# Minibinder interface with a DUF4348 domain-containing protein

The target was a DUF4348 domain-containing protein from Bacteroidota.

Target sequence: MKYTKTVLITSIFYLFFINNHLHGQSKSKEELGNSLVESILSKNIESFKVLLLPKKVVLKLLENNTPENINKEERDSLMKQSESAYDNIFISQYENNFLKIVQLTETNKIDWSNLKFEILYKYSSKQHEYDPFLIHTRLINSDYNHFYFSAVRYKGKWFLEDEMEITKDEKYAPND

Starting binder sequence: MSPREELAVAFRQHAHSVLLSGPGPGRIIAMIDVMAARSAEEIREILLEARRRHEPDDPMYRVADEVIRWYEERRR

All structures and effects on binding described here were predicted by computer, not measured.

## Helix 1 and the start of helix 2

Trial 1 changed the binder's leucine 20 to asparagine, glycine 26 to histidine and histidine 54 to glutamate. Leu20 had rested on target Gln81, Ser82 and Ala85, Gly26 had grazed target Tyr123, Ser150 and Asp162, and His54 had no lasting contact. The variant was far less likely to bind, by the model, and was dropped. No reliable pose emerged, so lost packing at position 20 and crowding at 26 remained only possible explanations.

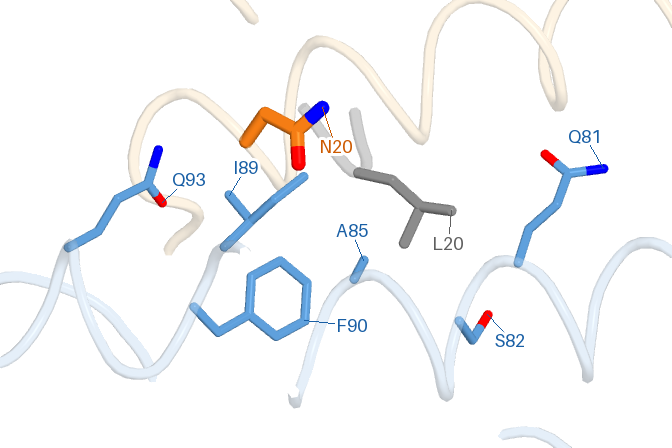
Leucine 20 to asparagine, overlaid on the earlier pose near target Gln81, Ser82 and Ala85, with the old side chain gray, the new one orange and target residues blue. Here and below, any dashes link polar atoms that lie close in one sampled model; the description keeps to bonds found in a majority of the models.

Trial 2 changed isoleucine 29 to proline. The isoleucine had touched target Pro132 and hydrogen-bonded through its backbone to target Glu161. Predicted affinity increased greatly, and the variant became the parent sequence. Pro29 gave up that bond but lay against target Tyr123 and Pro132, while binder Pro25 reached target Leu134 and Tyr172. Proline suits the first turn of a helix and may have steadied the preceding loop.

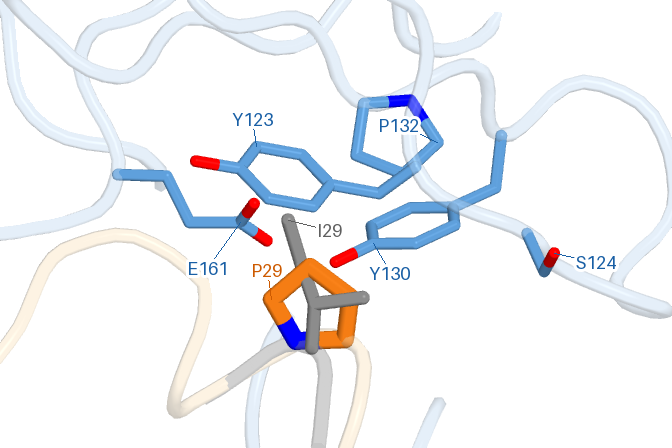
Isoleucine 29 to proline, with target Tyr123, Pro132 and Glu161.

Trial 3 changed serine 21 to threonine, methionine 31 to tryptophan and arginine 38 to histidine. Ser21 had brushed target Gln93, Met31 had nestled against target Leu62 and Phe90, and the Arg38 backbone had bonded to target Asn69. The modelled interaction got much weaker, and the parent sequence was kept. The variant could not be placed confidently. Tryptophan may have been too bulky for the methionine's site, though it was not tested alone.

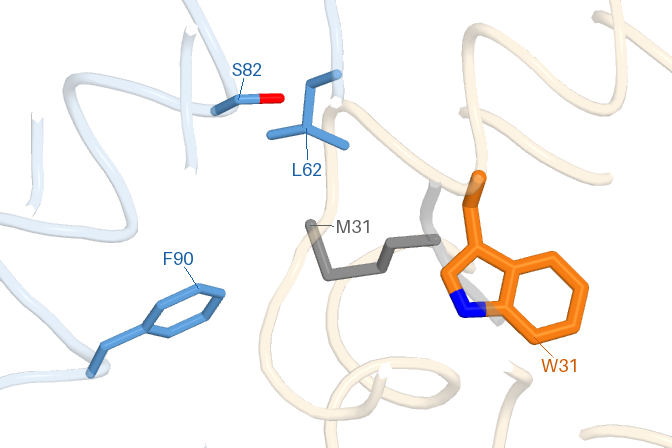
Methionine 31 to tryptophan, overlaid on the earlier pose beside target Leu62 and Phe90.

Trial 4 changed glutamine 13 to threonine, leucine 20 to valine and glutamate 49 to serine. Gln13 had hydrogen-bonded to target Gln81, Leu20 had touched target Gln81 and Ala85, and Glu49 had no regular partner. Predicted affinity stayed about level, so the edits were not kept. Thr13 and Ser49 hardly reached the target, but Val20 still met target Ala85, suggesting that a smaller hydrophobic residue sufficed there.

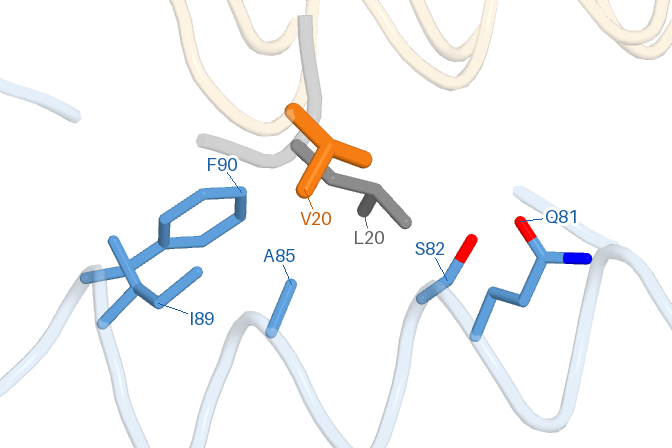
Leucine 20 to valine, near target Gln81 and Ala85.

Trial 5 changed arginine 12 to isoleucine. The arginine had lain along target Ile70 and Leu78 and formed a salt bridge with target Glu74. This design was expected to be a weaker binder and was set aside. The pose shifted: Ile12 met target Gln81, binder His16 left target Leu78, and binder Glu5 came close to the like-charged target Glu74. Arginine's long, charged side chain had probably helped position helix 1.

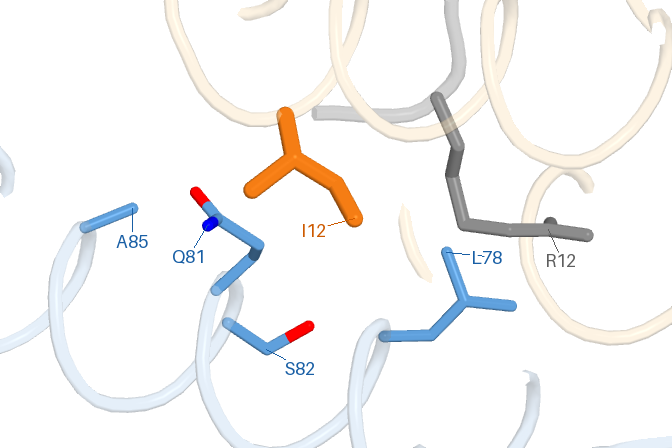
Arginine 12 to isoleucine, with the old binder overlaid on the new pose near target Leu78 and Gln81.

## The central loop and its flanking helices

Trial 6 changed glutamine 13 to arginine, proline 25 to phenylalanine and isoleucine 46 to valine. Gln13 had bonded to target Gln81, Pro25 had touched target Leu134 and Tyr172, and Ile46 had no steady contact. The modelled interaction got stronger, and all three edits entered the parent sequence. Arg13 paired with target Glu74, while Phe25 kept the proline's partners and spread onto target Tyr148, Phe149 and Glu163 through Glu165. Val46 stayed clear of the target. The salt bridge, the broader packing or both could have helped.

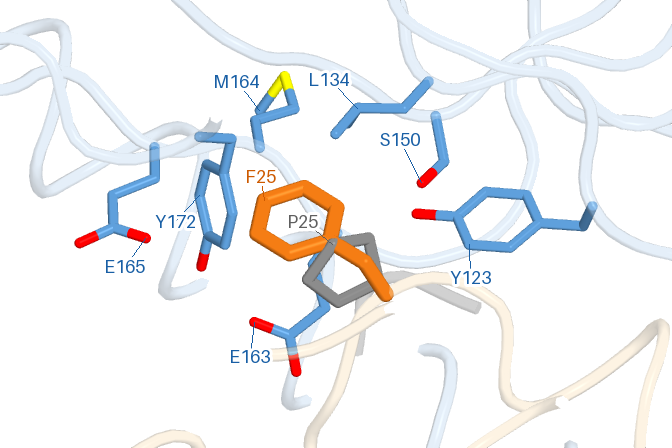
Proline 25 to phenylalanine, with target Leu134, Glu163, Met164, Glu165 and Tyr172.

Trial 7 changed histidine 16 to asparagine, proline 29 to glutamate and aspartate 58 to serine. His16 had rested on target Leu78 and hydrogen-bonded to its backbone and to target Ser82. Pro29 had sat against target Tyr130 and Pro132, and Asp58 had bonded to target Tyr172. Predicted affinity fell sharply, leaving the parent sequence in place. Asn16 traded target Leu78 for Gln81, and Ser58 barely reached target Tyr172. Glu29 bonded to target Tyr130 but approached target Glu161, so repulsion may have added to the loss of proline's rigidity.

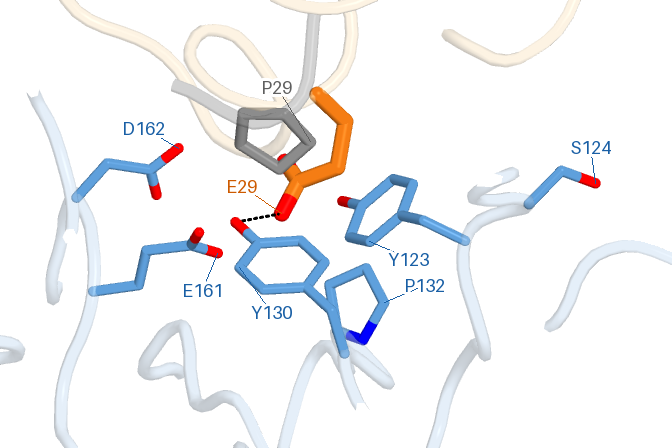
Proline 29 to glutamate, with target Tyr130, Pro132 and Glu161.

Trial 8 changed methionine 35 to serine, arginine 38 to methionine and histidine 54 to phenylalanine. Met35 had covered target Leu62, Leu78 and Met79, Arg38 had leaned on target Pro67, and His54 had skimmed target Tyr123. The variant was about as likely to bind, by the model, and was not adopted. Ser35 touched target Leu62 and bonded to its backbone, Met38 kept target Pro67, and Phe54 met target Tyr172. The new contacts may have offset the lost packing.

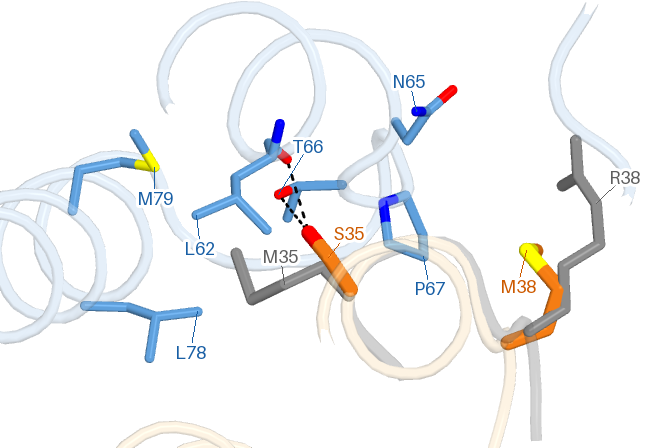
Methionine 35 to serine and arginine 38 to methionine, near target Leu62, Pro67, Leu78 and Met79.

Trial 9 changed histidine 16 to methionine, phenylalanine 25 to arginine and arginine 53 to aspartate. His16 had engaged target Leu78 and Ser82, Phe25 had filled the area around target Leu134 and Tyr172, and Arg53 had contacted target Tyr121 and Asn175. The result was expected to be a stronger binder and became the parent sequence. Met16 retained packing on target Leu78. Arg25 still lay on target Leu134 and hydrogen-bonded to target Tyr121, Tyr123 and Tyr172. Asp53 bonded to target Tyr121 and Ser124, and binder Glu49 gained a salt bridge to target Lys126. This polar network plausibly helped, although no edit was isolated.

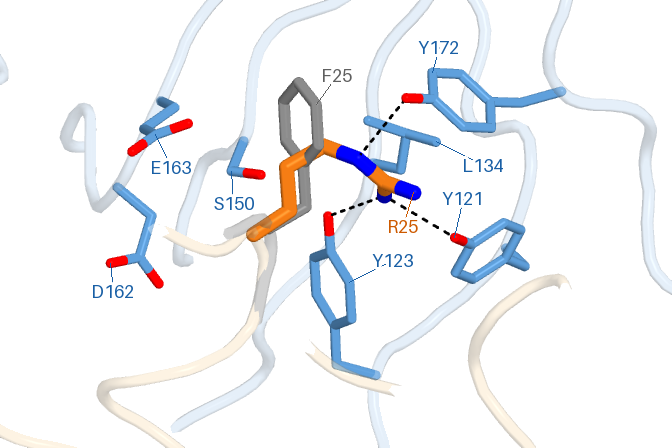
Phenylalanine 25 to arginine, with target Tyr121, Tyr123, Leu134 and Tyr172.

Trial 10 changed arginine 12 to isoleucine, glycine 24 to arginine and arginine 27 to tyrosine. Arg12 had rested on target Ile70 and Leu78, and the Gly24 backbone had bonded to target Glu163. Arg27 had contacted target Phe90 and Gln93 and formed salt bridges with target Asp162 and Glu163. A large decrease in predicted affinity followed, and the edits were dropped. Arg24 took up target Phe90, Gln93 and Glu163, while Tyr27 kept target Phe90 and the backbone bond to Asp162. As in trial 5, Ile12 moved to target Gln81 and binder Glu5 neared target Glu74, so a displaced helix 1 probably contributed.

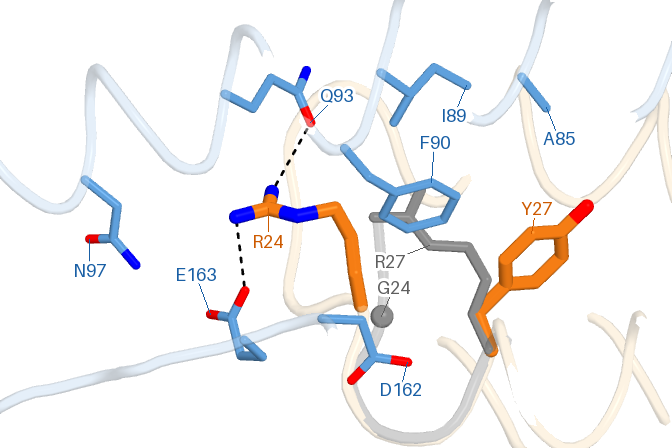
Glycine 24 to arginine and arginine 27 to tyrosine, with target Phe90, Gln93, Asp162 and Glu163.

## The two ends of helix 2

Trial 11 changed alanine 37 to tyrosine, just past helix 2, where the alanine had only grazed target Pro67. The modelled interaction got far weaker, and Ala37 stayed. Tyr37 leaned on target Lys126, while binder Asp33 lost target Ser125 and binder Arg25 lost its bonds to target Tyr121 and Tyr123. The large ring may have disturbed the fit against this target loop.

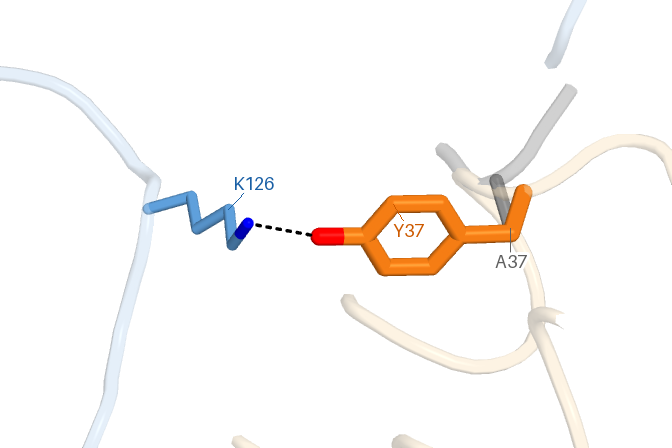
Alanine 37 to tyrosine, beside target Lys126.

Trial 12 changed arginine 13 to glutamine, arginine 25 to proline and proline 29 to glutamate. Arg13 had paired with target Glu74, Arg25 had bonded to target Tyr121, Tyr123 and Tyr172, and Pro29 had touched target Tyr130 and Pro132. By the model, the variant was much less likely to bind, and it was discarded. It had no dependable pose. Gln13 and Pro25 had both been tolerated earlier, which cast suspicion on Glu29, also present in trial 7.

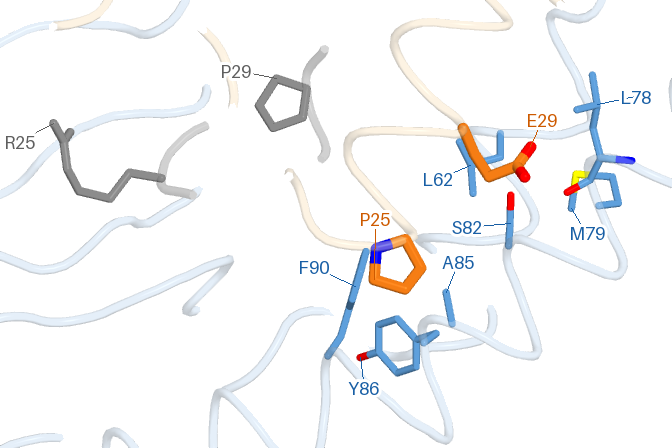
Arginine 25 to proline and proline 29 to glutamate, overlaid on the earlier pose, with target Leu62, Leu78, Tyr86 and Phe90.

Trial 13 changed aspartate 33 to glutamate, alanine 36 to leucine and arginine 38 to glutamine. Asp33 had engaged target Ser125, Lys126 and Gln127, Ala36 had touched target Asn65, and Arg38 had contacted target Pro67 and Asn69. Predicted affinity decreased, so the parent sequence stood. Glu33 gained a bond to target Ser125 but lost Gln127, Leu36 stayed on target Asn65, and Gln38 made only faint contact. Binder Glu49 also lost its salt bridge to target Lys126. These small losses may have added up.

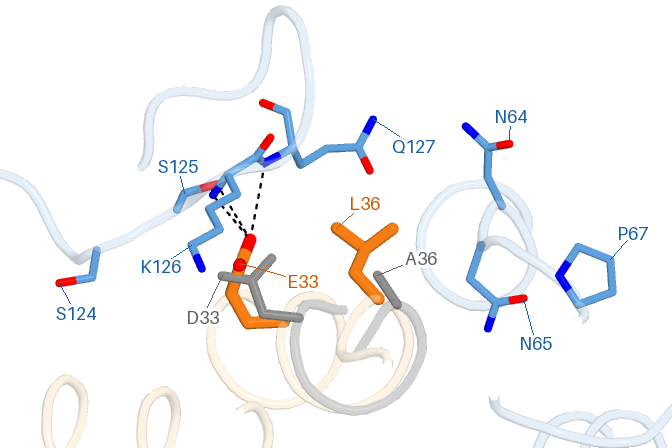
Aspartate 33 to glutamate and alanine 36 to leucine, near target Asn65, Ser125, Lys126 and Gln127.

## The loop leading into helix 2

Trial 14 changed glycine 22 to glutamate, at a position that had brushed target Gln93. The modelled interaction was essentially unchanged, and the edit was not carried forward. Glu22 also barely met target Gln93, suggesting a peripheral site. Binder Arg13 lost its salt bridge and binder Arg25 its bonds to target Tyr121 and Tyr123, perhaps offset by new packing nearby.

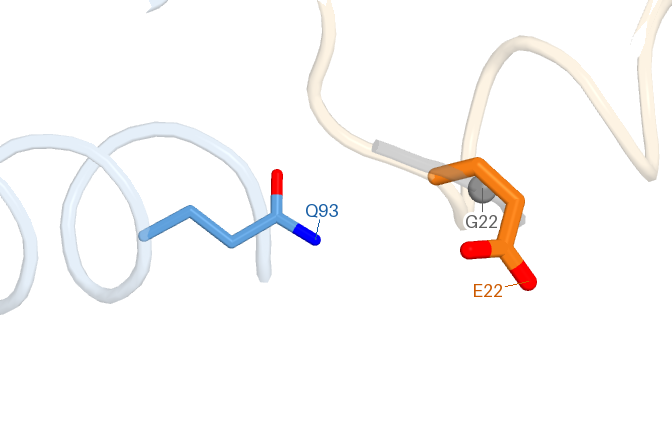
Glycine 22 to glutamate, beside target Gln93.

Trial 15 changed isoleucine 28 to histidine. The isoleucine had fitted against target Phe90, Glu161 and Asp162, with a backbone bond to Asp162. This variant was expected to be a far weaker binder and was not kept. No credible pose was found. A flat, polar ring probably could not replace the branched hydrophobic side chain there.

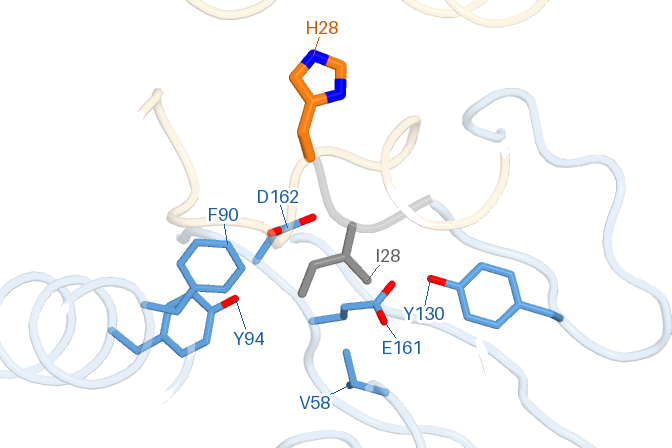
Isoleucine 28 to histidine, overlaid on the earlier pose near target Phe90, Glu161 and Asp162.

Trial 16 changed arginine 27 to alanine. The arginine had lain on target Phe90, bonded to target Gln93 and paired with target Asp162 and Glu163. Predicted affinity hardly moved, and the parent sequence was retained. Ala27 scarcely touched the target, while binder Ile28 gained target Val58. Arginine's salt bridges apparently added little, perhaps because they competed with water.

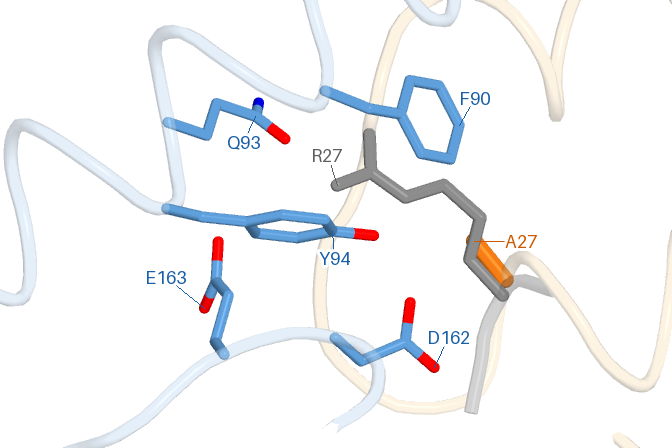
Arginine 27 to alanine, with target Phe90, Gln93, Asp162 and Glu163.

## The interface as a whole

The best design came from trial 9. It carried Arg13, Met16, Arg25, Pro29, Val46 and Asp53, had a confidently modelled interface, and was expected to be a far stronger binder than the start.

Final binder sequence: MSPREELAVAFRRHAMSVLLSGPGRGRIPAMIDVMAARSAEEIREVLLEARRDHEPDDPMYRVADEVIRWYEERRR

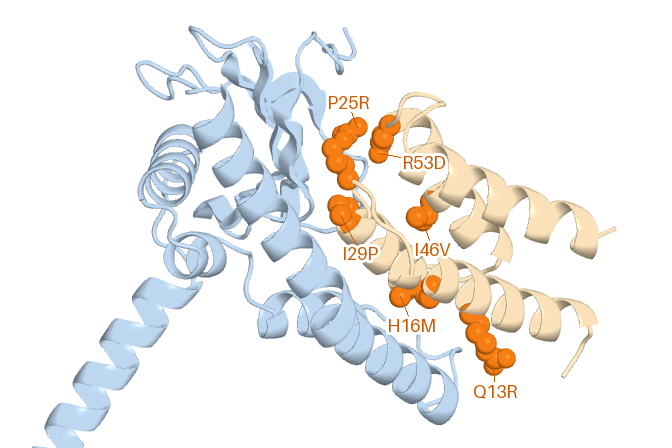
The final complex, with the target pale blue, the binder pale orange and side chains that differ from the start as orange spheres.

The predictions favored a hydrophobic start to helix 2, with binder Ile28 against target Phe90 and Pro29 against target Tyr130 and Pro132. Binder Met31 and Ile32 continued this surface onto target Leu62, though neither was tested alone. On helix 1, they favored the long Arg12 over target Ile70 and Leu78, and nonpolar side chains at 16 and 20. The improved combinations also had Arg13 near target Glu74, phenylalanine or arginine at 25 by target Leu134 and Tyr172, and Asp53 beside target Ser124. Binder positions 22 and 27 tolerated the single edits tried.

The predictions argued against isoleucine at 12, histidine at 28 and a bulky ring at 37. Less certainly, since these came with other edits, they disfavored tryptophan at 31 and glutamate at 29, next to the target's acidic Glu161.